# Tuning a nanobody against an Hsp20 protein

An isoleucine on a strand of the target meets the starting nanobody in two ways: its backbone forms hydrogen bonds, and hydrophobic binder residues gather against it. The target is an Hsp20/alpha crystallin family protein from Thermosphaera aggregans. All structures and binding effects described here are computed predictions, not measurements.

Target sequence: MSFHDVFDRIRKRMRDLMEEFEAEIEEELTQTYSGVIQPLYTVTEYPDRYEVVLDLPYGDLNALSVKISDSTLKIECDLVKEIKFEKWSIHRNVSFKRYKVELKIPFDADISGAVITRDPKKHFIKVVFPKKK

Starting nanobody: QVQLVESGGGLVQAGGSLRLSCAASESLSDNSVVGWFRQAPGPEREFVATISWGGGYPYYRNSVKGRFTISRDNAKNTVYLQMNNMKPEDTAVYYCAAGGFLASDNVSFYDYWGQGTQVTVSS

Here is the predicted structure of the unmutated complex.
Amino acid sequence: MSFHDVFDRIRKRMRDLMEEFEAEIEEELTQTYSGVIQPLYTVTEYPDRYEVVLDLPYGDLNALSVKISDSTLKIECDLVKEIKFEKWSIHRNVSFKRYKVELKIPFDADISGAVITRDPKKHFIKVVFPKKK
Amino acid sequence: QVQLVESGGGLVQAGGSLRLSCAASESLSDNSVVGWFRQAPGPEREFVATISWGGGYPYYRNSVKGRFTISRDNAKNTVYLQMNNMKPEDTAVYYCAAGGFLASDNVSFYDYWGQGTQVTVSS
């Protein structure tokens, strides 16, 4: 799968999210749109480690924030430019400014061995946790 | 403030070996990562290898796996890079670097840097 086509996937994912929230959330989301989207990610468990891969198309990987608090991995990444939807509706003047995700770290992951790698060309990052011995 | 001092650089012929040392001025926390970057003529420092101080987990650039071995001696506050089967492309200034818990090939994750030691591999 080519990550270079992920921009169009973001637009499709945002459409699906808006449709999913349409009936139940429209009244609860009347105030402010924050410009934050959740990145597509995959968590894979191996016998000796966990791998988390995040798709961050148009993310500024030089301004990536990675923190761990309360056994939670927190990743934030500003977009290099604001992404606006072309679709319109009465309440749709929506733009996205950054990615944010919070993931629970498995109890047997050894944080002291955590490694982050990035592929700026394909716009993804990988975070690897070895398992505790 | 942690100070890092590299040693062990020099001239070696292709196929030869060198061992670099990086001594830290004070005890590192178990949540530290220490390692090596290198800079050939050009704009960027290139990741070589790191090791987690507490866990001893090594992390290598793919092109050096199997040739380079990183290790640490906690009692001496020292990290070593054993470089075997060296190639002319390994010629660079090698910098020791230290940062927080997260090992990364990105220089921005490392807060402390040594002054560098020259390694030259002749063909």

That isoleucine is target Ile116. The binder's CDR3 loop runs alongside it, while CDR2 reaches target residues including Asp110, Ser112 and Val115. Numbering is sequential along each chain and follows no antibody scheme. Each candidate carries one binder mutation made on the working design, the best design so far.

## Glycine 55 to serine

The predicted binding call for glycine 55 to serine is a loss, so glycine stays. This CDR2 residue only grazes target Ser112, and the serine candidate cannot be placed reliably. The loop may need glycine's flexibility, but the contacts do not settle this.

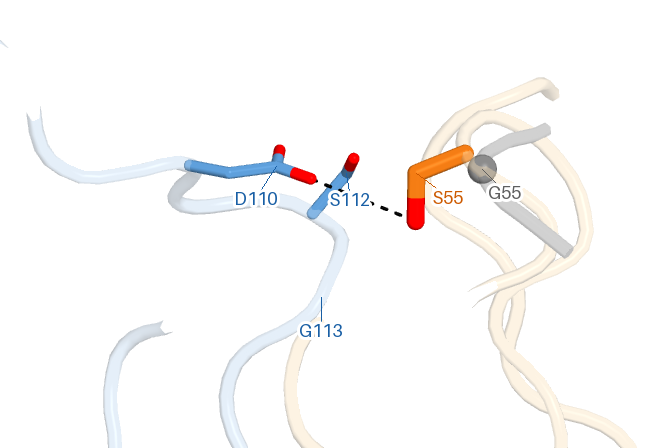
Glycine 55 to serine, with the old side chain gray, the new one orange, and target Asp110, Ser112 and Gly113 blue. Throughout, dashed lines are the polar contacts of just the one model drawn; a bond that most other predictions lack is treated as absent in the text.

## Asparagine 106 to serine

Asparagine 106 to serine, compared with the working design, is predicted to roughly preserve affinity. Either CDR3 side chain rests against target Arg118, suggesting that both small polar groups serve. Binder Ser104 adds packing against target Ile116 without evident benefit, and asparagine stays.

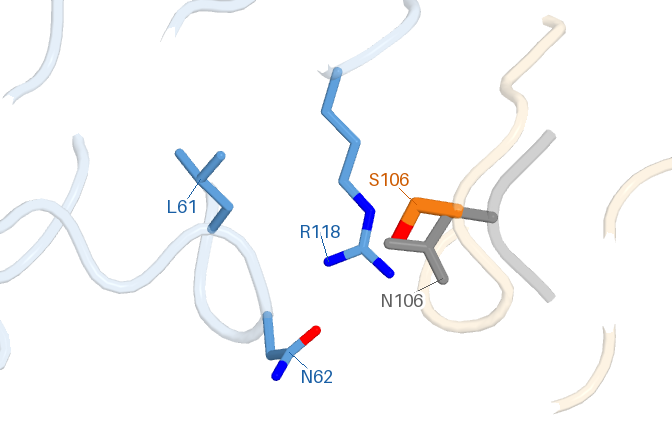
Asparagine 106 to serine, with target Leu61, Asn62 and Arg118.

## Phenylalanine 109 to leucine

It would seem that phenylalanine 109 to leucine leaves predicted affinity lower. The CDR3 ring lies against target Ile116, whereas the leucine candidate has no dependable pose. Leucine may be too small to cover that hydrophobic surface, and phenylalanine is kept.

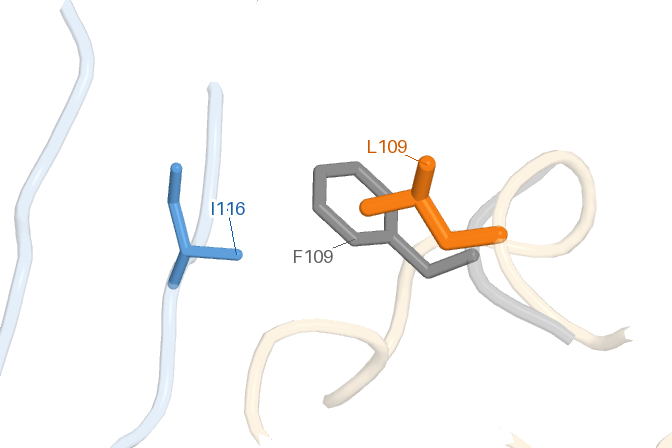
Phenylalanine 109 to leucine, overlaid on the earlier design's pose beside target Ile116.

## Phenylalanine 101 to glutamate

For phenylalanine 101 to glutamate, the computed binding call is a gain. In CDR3, the ring touches target Ile68, Ile111 and Ala114. Glutamate instead lies against target Lys67 and Ile68 and hydrogen-bonds to the Ile68 backbone. Binder Leu102 also trades target Val115 for Ile68, and binder Phe109 reaches target Leu64.

A carboxylate near a lysine is chemically reasonable, but removing the ring may also let its neighbours settle. Glu101 joins the working design.

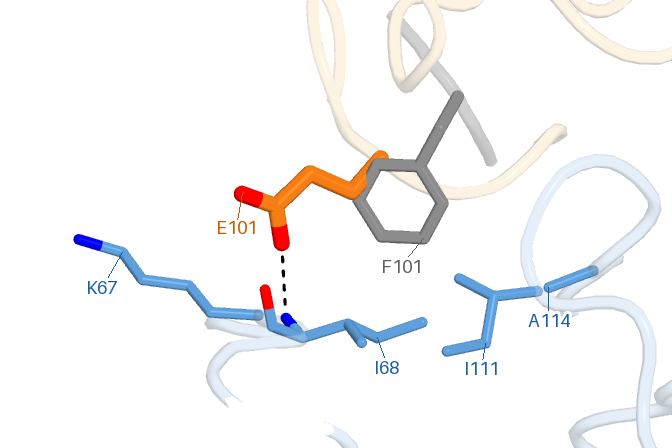
Phenylalanine 101 to glutamate, with target Lys67, Ile68, Ile111 and Ala114.

## Tyrosine 59 to isoleucine

Tyrosine 59 to isoleucine is predicted to reduce affinity sharply relative to the working design. This CDR2 tyrosine leans on target Val115, and with isoleucine no trustworthy complex emerges. A shorter side chain that branches next to the backbone may fit poorly here. Tyrosine remains.

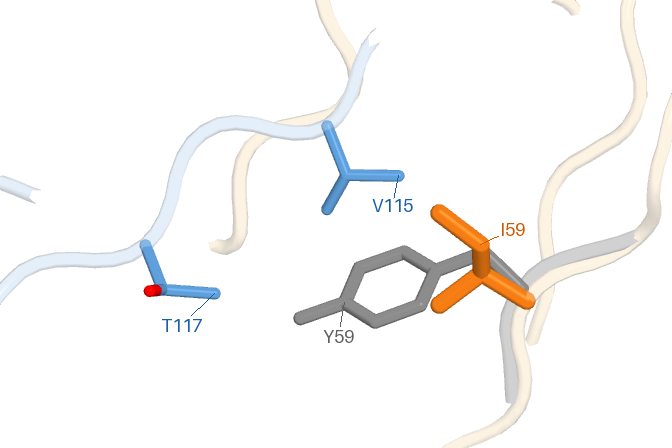
Tyrosine 59 to isoleucine, overlaid on the earlier design's pose with target Val115 and Thr117.

## Alanine 103 to methionine

Alanine 103 to methionine appears to leave modelled affinity higher. This CDR3 alanine pairs its backbone with those of target Ala114 and Ile116 and touches Val115. Methionine keeps all of this and also reaches target Gly113, although binder Glu101 stops packing against target Ile68. The longer side chain plausibly buries more surface without disturbing the pairing. Met103 is carried forward.

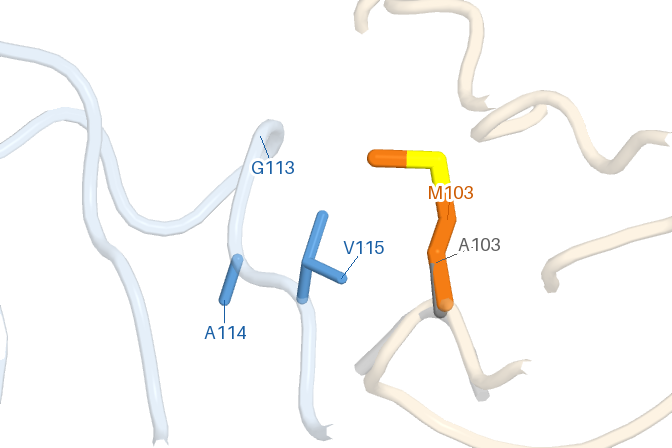
Alanine 103 to methionine, with target Gly113, Ala114 and Val115.

## Serine 52 to arginine

The predicted call for serine 52 to arginine is a large loss. Both residues hydrogen-bond from CDR2 to the backbone of target Ser112, and arginine also presses against that residue. However, binder Tyr57 loses its hydrogen bond to target Asp110 and its packing against Asp110 and Ser112. The added bulk probably displaces the tyrosine, and serine stays.

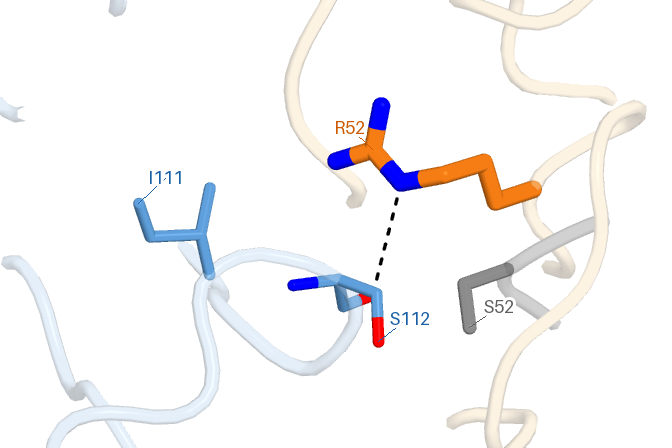
Serine 52 to arginine, with target Ile111 and Ser112.

## Glutamate 101 to alanine

Compared with the working design, glutamate 101 to alanine is expected to leave affinity about the same. The hydrogen bond to the target Ile68 backbone disappears, and alanine makes no lasting contact. The earlier gain may therefore owe more to removing phenylalanine than to adding glutamate. The working design keeps Glu101.

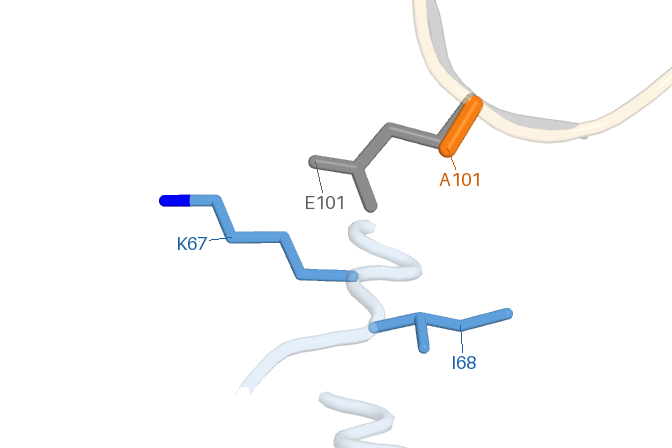
Glutamate 101 to alanine, with target Lys67 and Ile68.

## Tyrosine 59 to methionine

It would seem that tyrosine 59 to methionine leaves predicted affinity about where it was. Methionine holds target Val115 but gives up Thr117, and binder Glu101 loses its hydrogen bond to target Ile68. An aromatic ring thus looks optional: a flexible, unbranched chain may reach where isoleucine cannot. Tyrosine is retained.

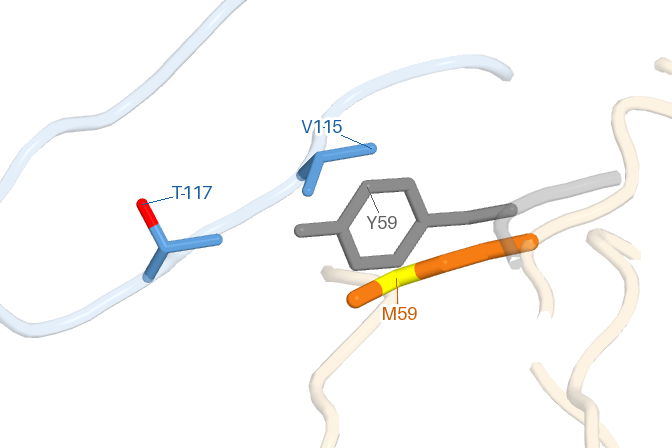
Tyrosine 59 to methionine, with target Val115 and Thr117.

## Serine 104 to proline

The computed binding call for serine 104 to proline is a heavy loss. In this comparison the CDR3 serine only brushes target Ile116, and the proline candidate finds no convincing placement. Proline restricts the backbone and lacks an amide hydrogen, so it may distort the pairing at neighbouring binder Met103. Serine stays.

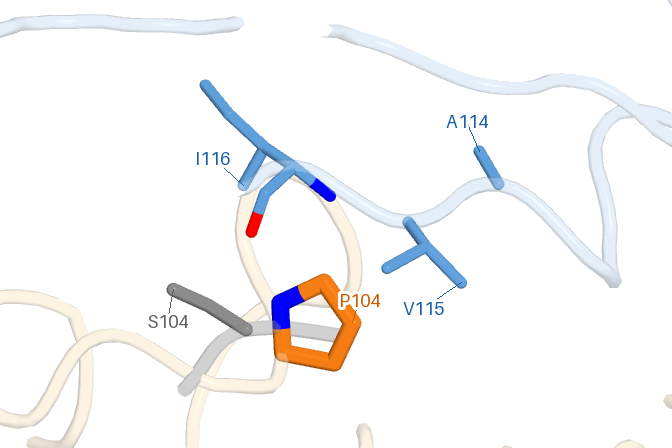
Serine 104 to proline, overlaid on the earlier design's pose with target Ala114, Val115 and Ile116.

## Leucine 102 to isoleucine

Leucine 102 to isoleucine is predicted to enhance affinity over the working design. Both CDR3 residues nestle against target Val66, Ala114 and Ile116, but isoleucine exchanges Ile68 for Val115. Branching next to the backbone favors extended conformations, which may suit a segment lying along a target strand. Ile102 enters the working design.

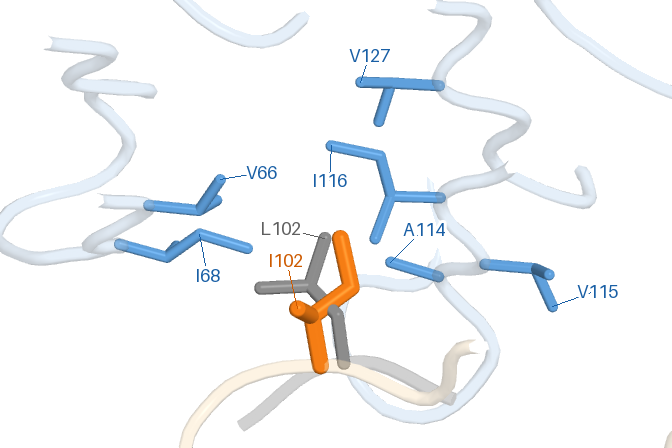
Leucine 102 to isoleucine, with target Val66, Ile68, Ala114, Val115, Ile116 and Val127.

## Serine 52 to histidine

Serine 52 to histidine appears to leave modelled affinity far lower. Histidine touches target Ser112 but lacks serine's hydrogen bond to its backbone. Binder Tyr57 loses its bond to target Asp110 and its contact with Ser112, while binder Met103 loses its backbone bond to target Ala114. As with arginine, bulk here seems to disrupt other contacts, so serine is kept.

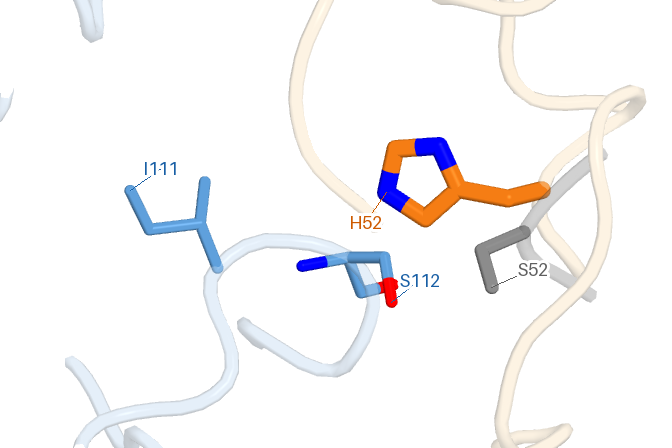
Serine 52 to histidine, with target Ile111 and Ser112.

## Serine 104 to glycine

For serine 104 to glycine, the predicted call is a loss. Serine here hydrogen-bonds to the backbone of target Ile116, which glycine merely skims, and binder Phe109 loses contact with target Val66. Removing the hydroxyl and loosening the loop could both contribute. Serine remains.

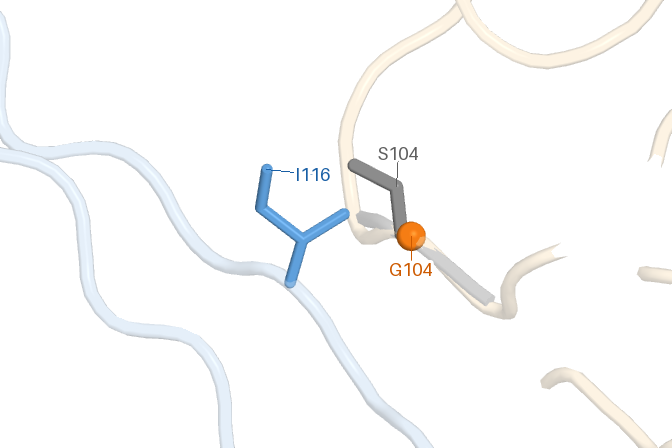
Serine 104 to glycine, with target Ile116.

## Phenylalanine 109 to leucine, revisited

Compared with the present working design, phenylalanine 109 to leucine is predicted to reduce affinity greatly. The ring now spans target Leu64, Val66 and Ile116. With leucine the binder adopts a different pose, in which this residue meets target Ser112. The broad ring probably helps hold the binder's orientation, and it stays.

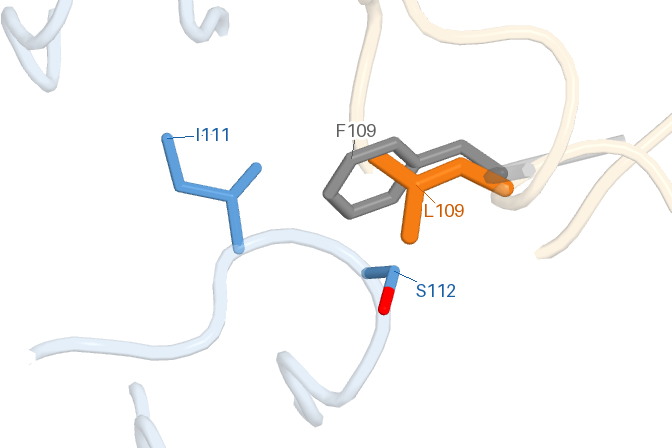
Phenylalanine 109 to leucine, with the old binder overlaid on the new pose near target Ile111 and Ser112.

## Glutamate 101 to valine

It would seem that glutamate 101 to valine leaves computed affinity essentially unchanged. Glutamate now makes only glancing contact with target Val66, Lys67 and Ile68, as valine does with Val66 and Lys67. This again suggests that the charge matters little. Valine is not adopted.

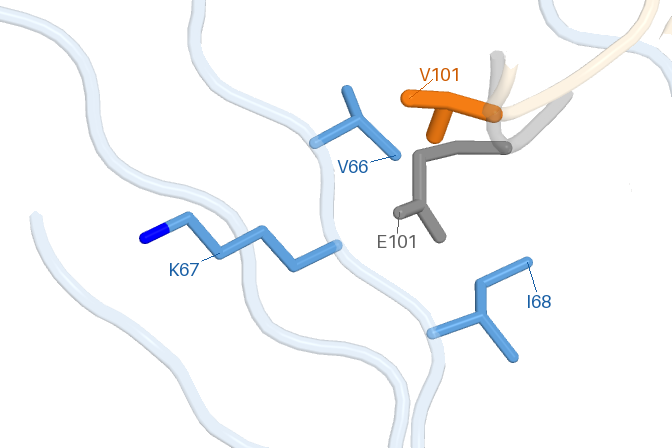
Glutamate 101 to valine, with target Val66, Lys67 and Ile68.

## The final design

The best design combines phenylalanine 101 to glutamate, leucine 102 to isoleucine and alanine 103 to methionine. It is predicted to bind far better than the starting nanobody, with moderate confidence in the modelled interface.

Final nanobody: QVQLVESGGGLVQAGGSLRLSCAASESLSDNSVVGWFRQAPGPEREFVATISWGGGYPYYRNSVKGRFTISRDNAKNTVYLQMNNMKPEDTAVYYCAAGGEIMSDNVSFYDYWGQGTQVTVSS

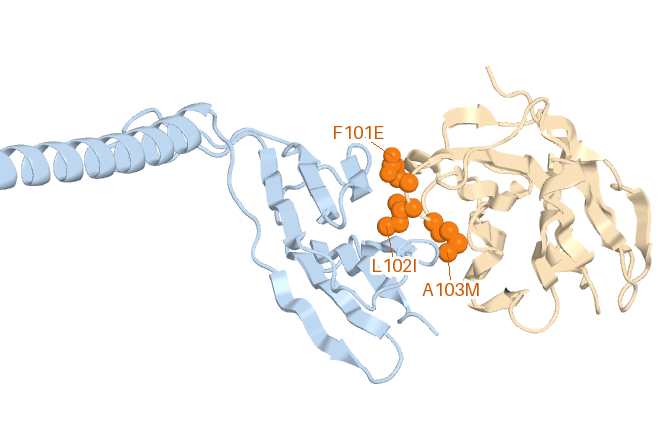
The final complex, with the target pale blue, the binder pale orange, and side chains that differ from the start as orange spheres.

## What this target wants from a binder

The predictions favor a CDR3 that pairs its backbone with target Ala114 and Ile116 and covers the nearby hydrophobic surface. On the binder, that means isoleucine at 102, methionine at 103 and phenylalanine at 109, supported by a hydrogen-bonding serine at 104.

In CDR2, they favor a small serine at 52, glycine at 55, and tyrosine or methionine at 59 against target Val115. Binder Tyr57 is never mutated, but loss of its bond to target Asp110 accompanies large predicted setbacks.

Binder position 101 accepts glutamate, alanine or valine, and 106 accepts asparagine or serine. The predictions argue against bulk at 52, serine at 55, isoleucine at 59, phenylalanine at 101, proline or glycine at 104, and leucine at 109.